The target is a phosphoribulokinase/uridine kinase domain-containing protein from Alphaproteobacteria.

Target sequence: MMSMDEAVEAVLRLPQGSLIGIDGLPCSGKSTLVERIERRMQAACIYLDDFVRPEQDWPSRNRPAFPFEYIQYEAFLSTVRALAEEGTCSFHPYDWQTRAVVPEARTITREQTVIVEGVSALHPELAPLYDLKIFVESDRATTLDASFARGVGGWETEWRELFLPSADLYMATDPKGRADLTVAGGVEALGGAI

Starting minibinder sequence: MLSAEDEAALREYLAGDSFEALEFFLAQHLARLRASSDREASRAQFRNEFKYFLNRRYRRRHGFEGEEDSAPFRRAAERIFERIMDEFLSQ

Backbone model:
């Protein structure tokens, strides 16, 4: 296991245009690691929470599943595959303020390093496509207790009954075992947790 | 290109370590815009990425509870983008 600073140095040693997957439990410190990389180099970042499905289209608010039913999961997989195979992707992100998919597309190319960050970034079909695979390790109970104490807005029920149990189903597939690097995580606000 | 006034306006909403990453971001996108053969399309791309970058950082700091109050921040980000474009075009 390494520190976040050591992981940043490992990323900086990769050629520009590398494709990097960063995975871990919700609130594990994945976004903190991305932000530390962004301070040191040009990188484009794609987040799983950009693919949230509008709420009216969720099959259930309390039935855990993997692949995640509250995610446009085929679009997420297709986006990462396009980056790996074609060097470019285009997708319409979800906006958490409006709770709707934004009509303007993001177009990302591998002219710069691209980071894919989120719970399930190291999905078994995606893991072989990355040039570097990072798992951010954290203590589930401690991290989530601290985040709930700071507030989750109106989402507490969904966090307890849908998001976390769904993440646990994914974790049973052993994404840490697929990673090249395991990084020490920490407490993180749930605002960027998915 | 971020003026002292623009930075002060954003500091109300963003963590201080956001500004190093924002400087990298602005330098790269302005260079791409300067080199572009289709400046209108490149400007539209830059605008979308600028808003996305800032909104992501805002959410990271303020969480779900802060998202309902993000309208003043989003307006400030839009005004700052337009000011940056006015400065770019005046060169």
């Amino acid at each position: 296991m390494m520190s976040m600073d050591e992981a940043v140095e490992a990323v900086l040693r990769l050629p520009q245009g590398s494709l990097i997957g960063i995975d871990g439990l919700p609130c594990s410190g994945k976004s903190t690691l991305v932000e530390r990389i962004e301070r040191r180099m040009q990188a484009a970042c794609i987040y799983l929470d950009d693919f949230v499905r509008p709420e009216q289209d969720w099959p259930s608010r309390n039935r855990p599943a993997f692949p995640f039913e509250y995610i446009q999961y085929e679009a997420f997989l297709s986006t990462v595959r396009a980056l790996a195979e074609e060097g470019t992707c285009s997708f319409h992100p979800y906006d958490w303020q409006t709770r709707a998919v934004v009509p303007e597309a993001r177009t990302i190319t591998r002219e710069q390093t691209v980071i894919v960050e989120g719970v399930s970034a190291l999905h078994p079909e995606l893991a072989p496509l990355y040039d570097l695979k990072i798992f951010v390790e954290s203590d589930r109970a401690t991290t989530l207790d601290a985040s709930f104490a700071r507030g989750v807005g109106g989402w507490e029920t969904e966090w307890r009954e849908l998001f976390l149990p769904s993440a646990d189903l994914y974790m049973a597939t052993d994404p840490k075992g697929r990673a090249d690097l395991t990084v020490a995580g920490g407490v993180e606000a749930l605002g960027g947790a998915i | 290109m971020l003026s002292a006034e623009d930075e002060a306006a954003l500091r109300e909403y963003l963590a201080g370590d956001s500004f190093e990453a924002l400087e990298f971001f602005l330098a790269q996108h302005l260079a791409r815009l300067r080199a572009s053969s289709d400046r209108e399309a490149s400007r539209a791309q830059f605008r979308n990425e600028f808003k996305y970058f800032l909104n992501r950082r805002y959410r990271r700091r303020h969480g779900f509870e802060g998202e309902e109050d993000s309208a003043p921040f989003r307006r400030a980000a839009e005004r700052i983008f337009e000011r940056i474009m006015d400065e770019f075009l005046s060169q």

All structures and binding outcomes here are computed predictions, and none has been measured in an experiment.

## Mutant 1

With the starting design as the current lead, what does E49D in helix 3 do?

It is predicted to destabilize the complex greatly and is dropped. Binder Glu49 forms a salt bridge with target Arg106, which Asp49 keeps. However, binder Arg56, Arg60 and Phe64 lose contact with target Glu117, Glu188 and Trp155, respectively. Aspartate is one methylene shorter, so holding the bridge may pull the binder out of position.

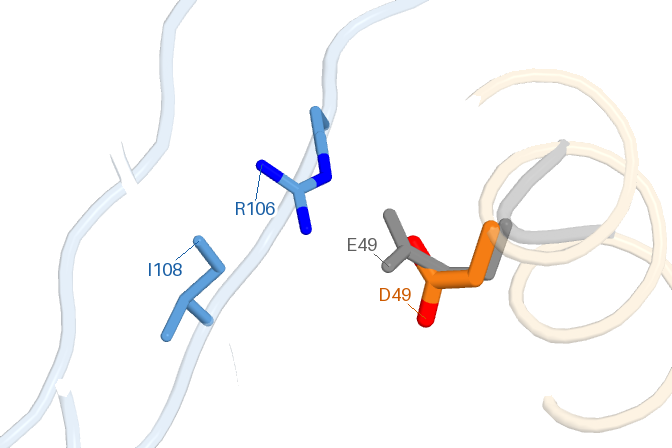
E49D near target Arg106 and Ile108, with the old side chain in gray, the new one in orange and target residues in blue. These views use one predicted model apiece and draw its polar contacts as dashes; only those that persist from model to model count as bonds in the text.

## Mutant 2

How does E49Q fare at the same position?

The calculation strongly disfavors it. Glutamine has glutamate's length but lacks the charge to form a salt bridge with target Arg106. The binder can no longer be placed reliably, which suggests that the charge helps anchor it.

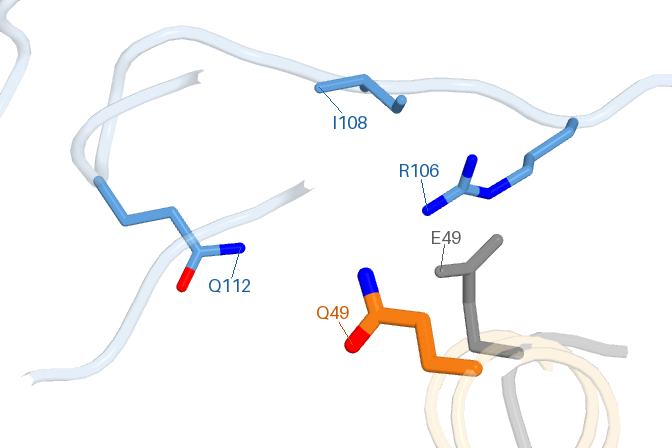
E49Q beside target Arg106, Ile108 and Gln112.

## Mutant 3

What happens when E49H puts a ring there?

The result is a large predicted loss, so Glu49 stays. His49 only grazes target Arg106 and Thr107, and the salt bridge disappears. New contacts from binder Glu65 and Glu67 to target Gly153 and Trp96 do not compensate. The position appears to need both negative charge and glutamate's reach.

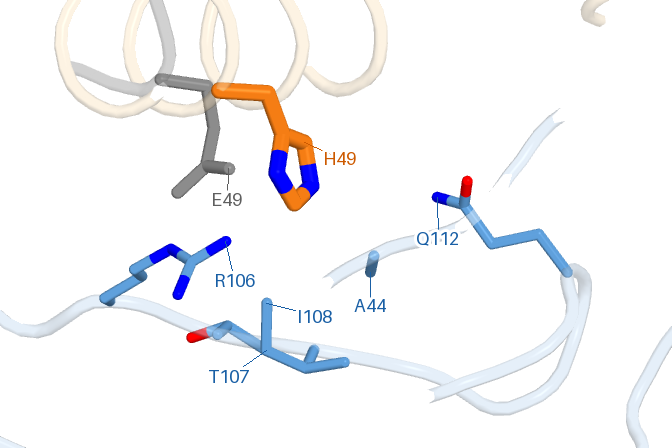
E49H with target residues including Arg106, Thr107 and Ile108.

## Mutant 4

What is the effect of N48S, one residue earlier in helix 3?

It is expected to hurt and is not kept. Binder Asn48 brushes target Glu104 and Ala105, whereas the shorter serine brushes only Glu104. Elsewhere, binder Glu65 gains contact with target Gly153, and binder Arg60 stops packing against target Glu188. These small shifts do not clearly explain the loss.

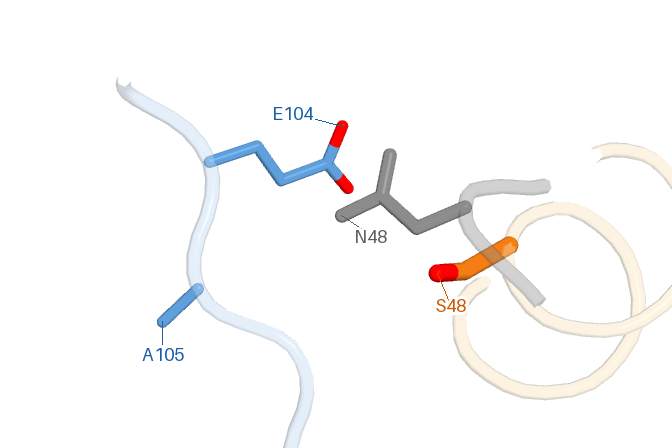
N48S next to target Glu104 and Ala105.

## Mutant 5

How do E67T, in the loop after helix 3, and R74Y, in helix 4, fare together?

The pair is strongly disfavored by the calculation, and neither is retained. Thr67 gives up glutamate's faint contacts with target Trp96 and Gln97. Tyr74 preserves arginine's hydrogen bond to target Gln97 but, being neutral, loses the salt bridge to Asp95. That missing charge pair may contribute, although the two mutations cannot be judged separately.

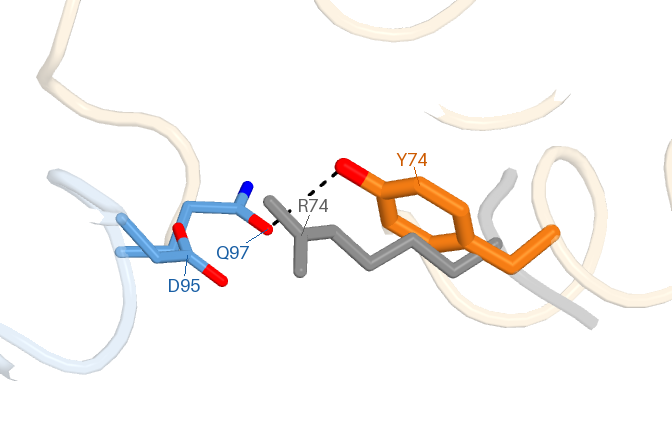
R74Y near target Asp95 and Gln97.

## Mutant 6

What follows from R59N in helix 3?

Predicted stability is about the same, and the current lead stands. Binder Arg59 forms a salt bridge with target Asp49, lies against Trp96 and hydrogen-bonds to the Gly191 backbone. Asn59 instead rests against target Gln97 and hydrogen-bonds to it, while binder Glu67 meets target Thr98. The new contacts may offset the old ones.

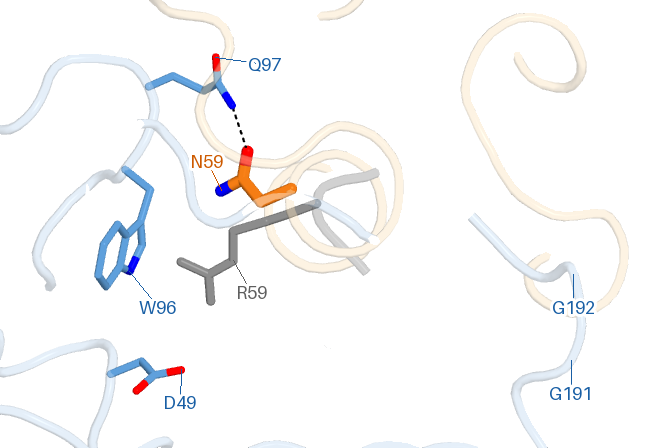
R59N among target Asp49, Trp96, Gln97, Gly191 and Gly192.

## Mutant 7

What does reversing a loop charge with E65K do?

The calculation shows no real preference, so Glu65 remains. Glutamate skims the target from Arg150 to Gly153, while lysine skims Trp96 and Gln97. Neither is firmly engaged, which may explain the tolerance, even though some contacts elsewhere are lost, including that of binder Phe64 with target Trp155.

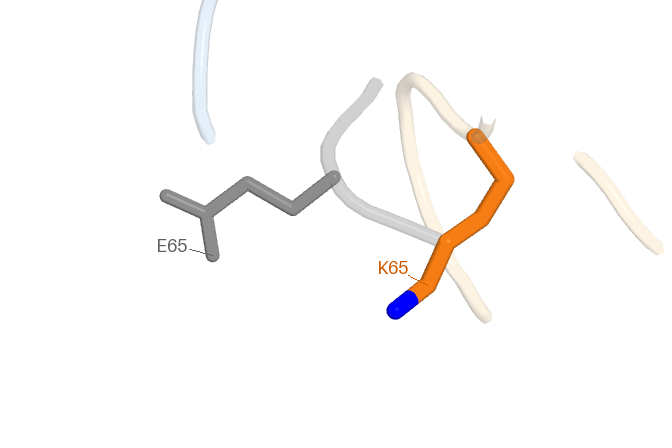
E65K with the old binder superimposed on the new pose and no target residue near enough to draw.

## Mutant 8

What comes of combining F24Y in helix 2 with E49R in helix 3?

This mutant is expected to hurt badly and is discarded. In the current lead, Phe24 lies against target Arg40 and Glu49 pairs with target Arg106; the mutant has no dependable binding arrangement. Repulsion between Arg49 and target Arg106 would fit the other results at position 49, but the added hydroxyl of Tyr24 could also contribute.

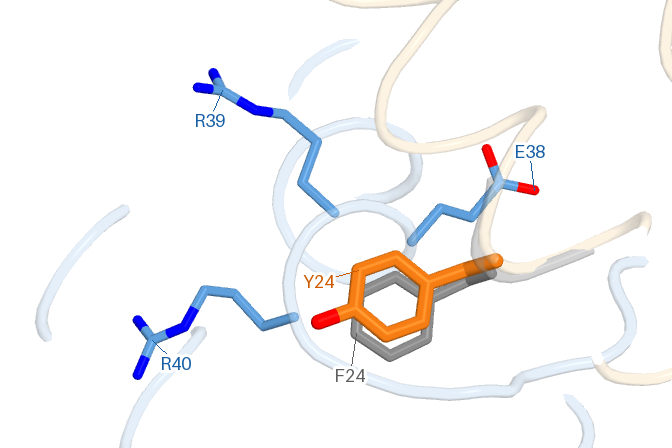
F24Y near target Glu38, Arg39 and Arg40, with the mutant superimposed on the earlier design's pose.

## Mutant 9

How does S70R in helix 4 affect the complex?

It is predicted to stabilize the complex, and this mutant becomes the current lead. Binder Ser70 hydrogen-bonds to target Gln97, whereas Arg70 packs against it, perhaps benefiting from its greater surface. Binder Gln28 also gains contact with target Gln112.

The predicted gain comes despite binder Arg74 losing its hydrogen bond to target Gln97 and binder Arg56 its salt bridge to target Glu117. Losing that same bridge is therefore unlikely to explain E49D or E49H by itself.

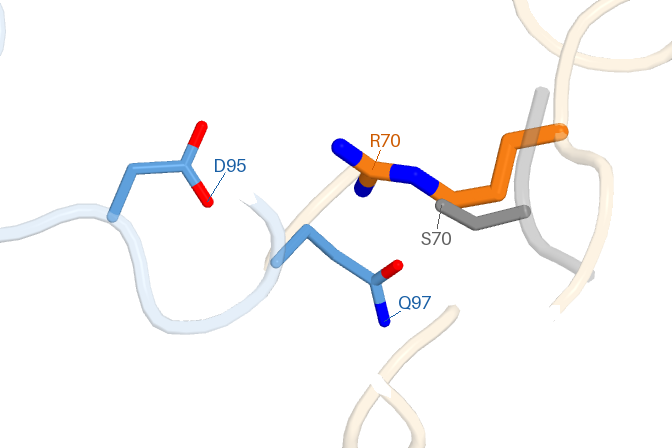
S70R beside target Asp95 and Gln97.

## Mutant 10

With Arg70 in place, what do Y52Q and R61M in helix 3 do?

They bring a large predicted loss and are set aside. Binder Tyr52 packs against and hydrogen-bonds to target Asp50 and Arg106, while binder Arg61 has no consistent partner. The mutant's placement is too uncertain to assign contacts. Removing tyrosine's broad ring and hydroxyl is a plausible cause, though an effect of Met61 cannot be excluded.

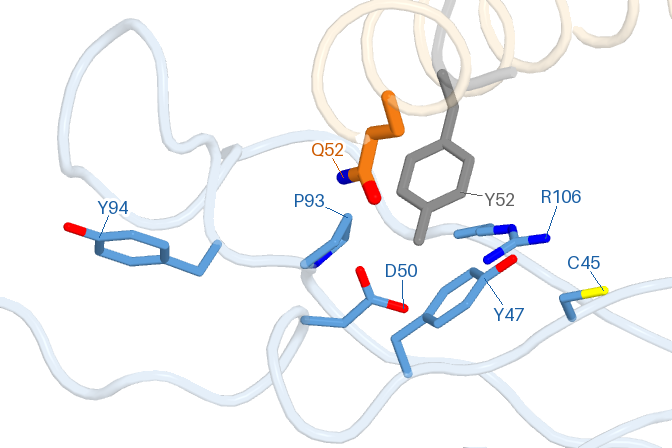
Y52Q among target residues including Tyr47, Asp50 and Arg106.

## Mutant 11

How does R57K, an exchange of positive residues in helix 3, turn out?

It is expected neither to help nor to hurt, and Arg57 stays. Lysine keeps the salt bridge to target Glu38 but loses arginine's packing against Glu35, and binder Arg60 loses its packing against target Ser31. Positive charge may be the main thing position 57 supplies to this acidic patch.

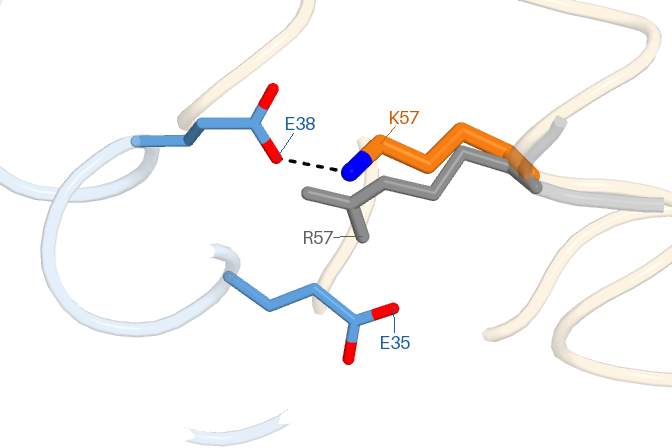
R57K next to target Glu35 and Glu38.

## Mutant 12

What is the result of R61Y in helix 3 together with E68K in the loop?

The calculation disfavors the pair, leaving the current lead unchanged. Neither residue at position 61 engages the target consistently, and Lys68 loses glutamate's glancing contact with target Gln97. Binder Lys51 and Arg56 gain salt bridges to target Glu104 and Glu117, but helix 2 loses packing against target Arg39 and Gln112. The binder may shift as a whole; the local contacts do not reveal why.

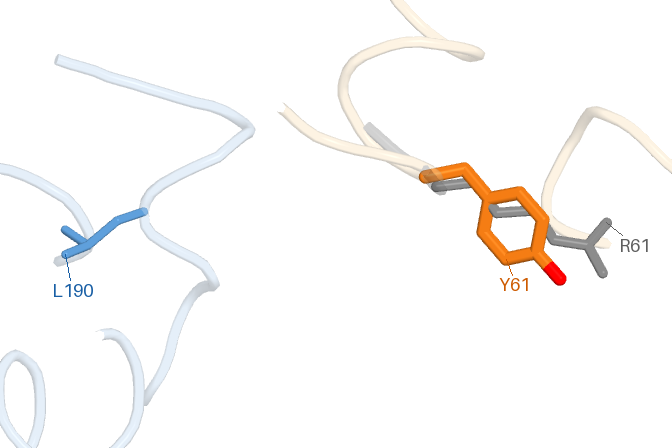
R61Y near target Leu190.

## Mutant 13

How does the complex respond to R56D in helix 3 plus G66Q in the loop?

It is predicted to be greatly destabilized, so both mutations are dropped. Binder Arg56 lies against target Tyr47 and forms a salt bridge with Asp49. Asp56 still contacts Tyr47, adding a hydrogen bond, but the bridge is gone. Gln66 loses glycine's light touch on target Gln97, and helix 2 loses packing against target Glu38 and Arg39.

A negative charge probably suits this acidic patch poorly, and replacing a flexible glycine may also strain the loop. Neither effect is isolated.

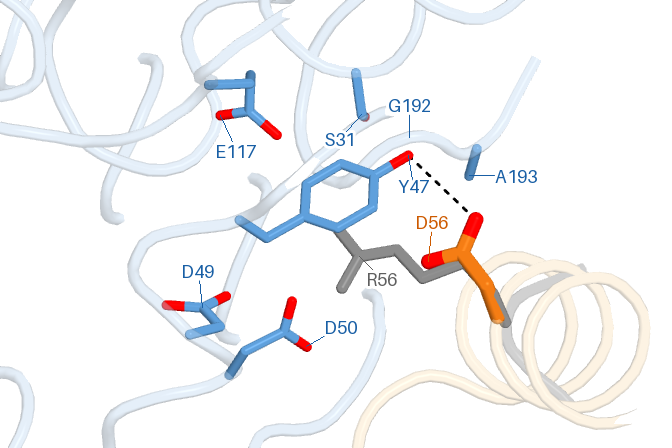
R56D among target residues including Tyr47, Asp49, Asp50 and Glu117.

## Mutant 14

What happens when F24V and Q28S place smaller side chains on helix 2?

The pair is favored by the calculation, and both join Arg70 in the current lead. Binder Phe24 spans target Arg39, Arg40, Met41 and Gln42, while Val24 contacts just Met41 and Gln42. Ser28 keeps glutamine's contact with target Gln42 but not with Gln112.

Farther away, binder Glu65 gains a hydrogen bond to the target Gly153 backbone, binder Glu67 settles against target Gln97, and binder Arg70 forms a salt bridge with target Asp95. Binder Asn48 loses a hydrogen bond to the target Ala105 backbone, and binder Arg60 its packing against target Glu35. Less bulk may let the whole binder seat better, but neither mutation can be credited alone.

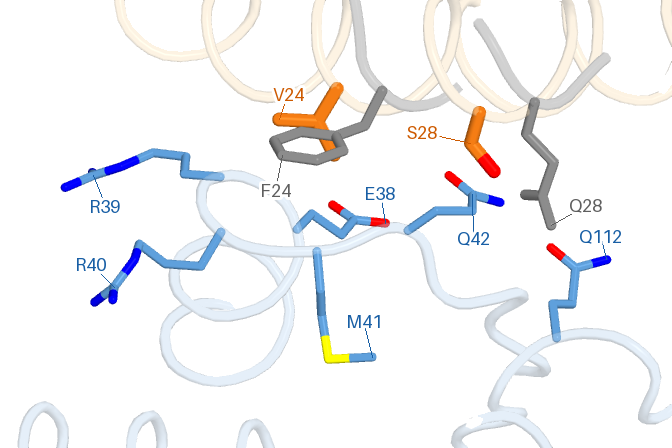
F24V and Q28S beside target Glu38 through Gln42 and Gln112.

## Mutant 15

What does E67P in the loop do to the current lead?

Predicted binding hardly changes, and Glu67 is retained. Proline gives up glutamate's packing against target Gln97. The hydrogen bond from binder Glu65 to target Gly153 and the salt bridge from binder Arg70 to target Asp95 also vanish. Those contacts may be worth little, or a stiffer loop may make up for them.

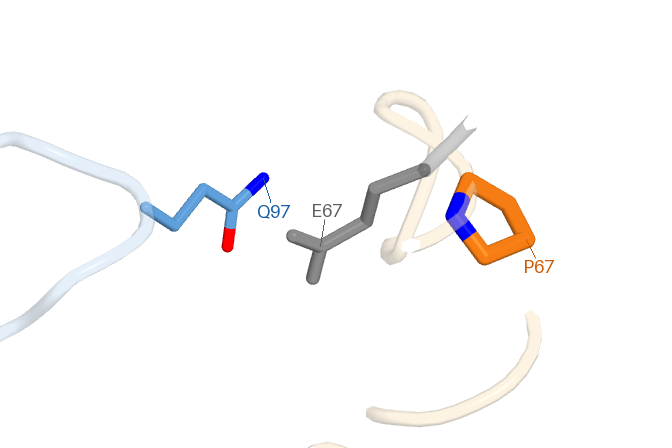
E67P near target Gln97.

## Mutant 16

What if E67P is accompanied by E7R in helix 1?

There is no clear predicted gain or loss, and neither is adopted. Position 7 has no lasting target contact with either charge, which probably explains its tolerance. The contacts lost with E67P alone are lost again, while binder Arg60 regains packing against target Glu35.

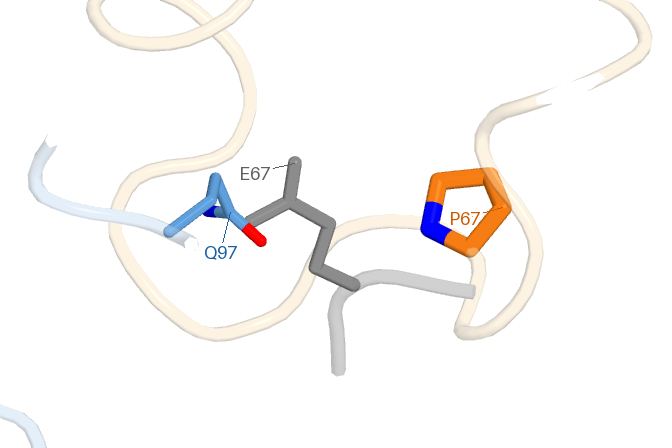
E67P in the double mutant, beside target Gln97.

## The resulting design

The best design is mutant 14, which carries F24V, Q28S and S70R. It shows a large predicted gain over the start, and its interface is modelled with confidence.

Final sequence: MLSAEDEAALREYLAGDSFEALEVFLASHLARLRASSDREASRAQFRNEFKYFLNRRYRRRHGFEGEEDRAPFRRAAERIFERIMDEFLSQ

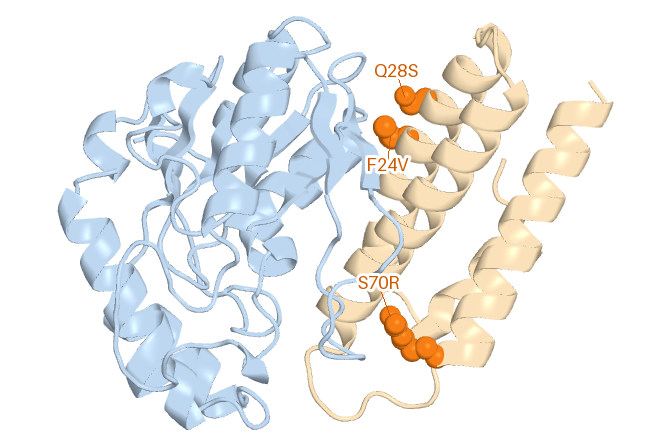
The whole final complex, with the target in pale blue, the binder in pale orange and the side chains changed by F24V, Q28S and S70R as orange spheres.

## What this target wants

The predictions favor an interface carried by binder helix 3. The clearest requirement is glutamate at position 49, with the charge and reach to meet target Arg106. Double mutants also suggest keeping Tyr52 against target Asp50 and Arg106, and a positive Arg56 by target Tyr47 and Asp49. Position 57 accepts arginine or lysine opposite target Glu38. Binder Arg60 pairs with target Glu35 and Glu188, and binder Phe64 meets target Trp96 and Trp155, though neither is tested by mutation.

On the flanks, the calculation favors arginine at position 70, near target Asp95 and Gln97, and the smaller Val24 and Ser28 together near target Gln42. R59N, E65K and E67P are tolerated without predicted benefit.

The predictions argue against shortening or neutralizing Glu49 and against serine at position 48. They also disfavor the pairs F24Y/E49R, E67T/R74Y, Y52Q/R61M, R61Y/E68K and R56D/G66Q, most of which remove a side chain that forms a salt bridge or hydrogen bonds with a charged target residue.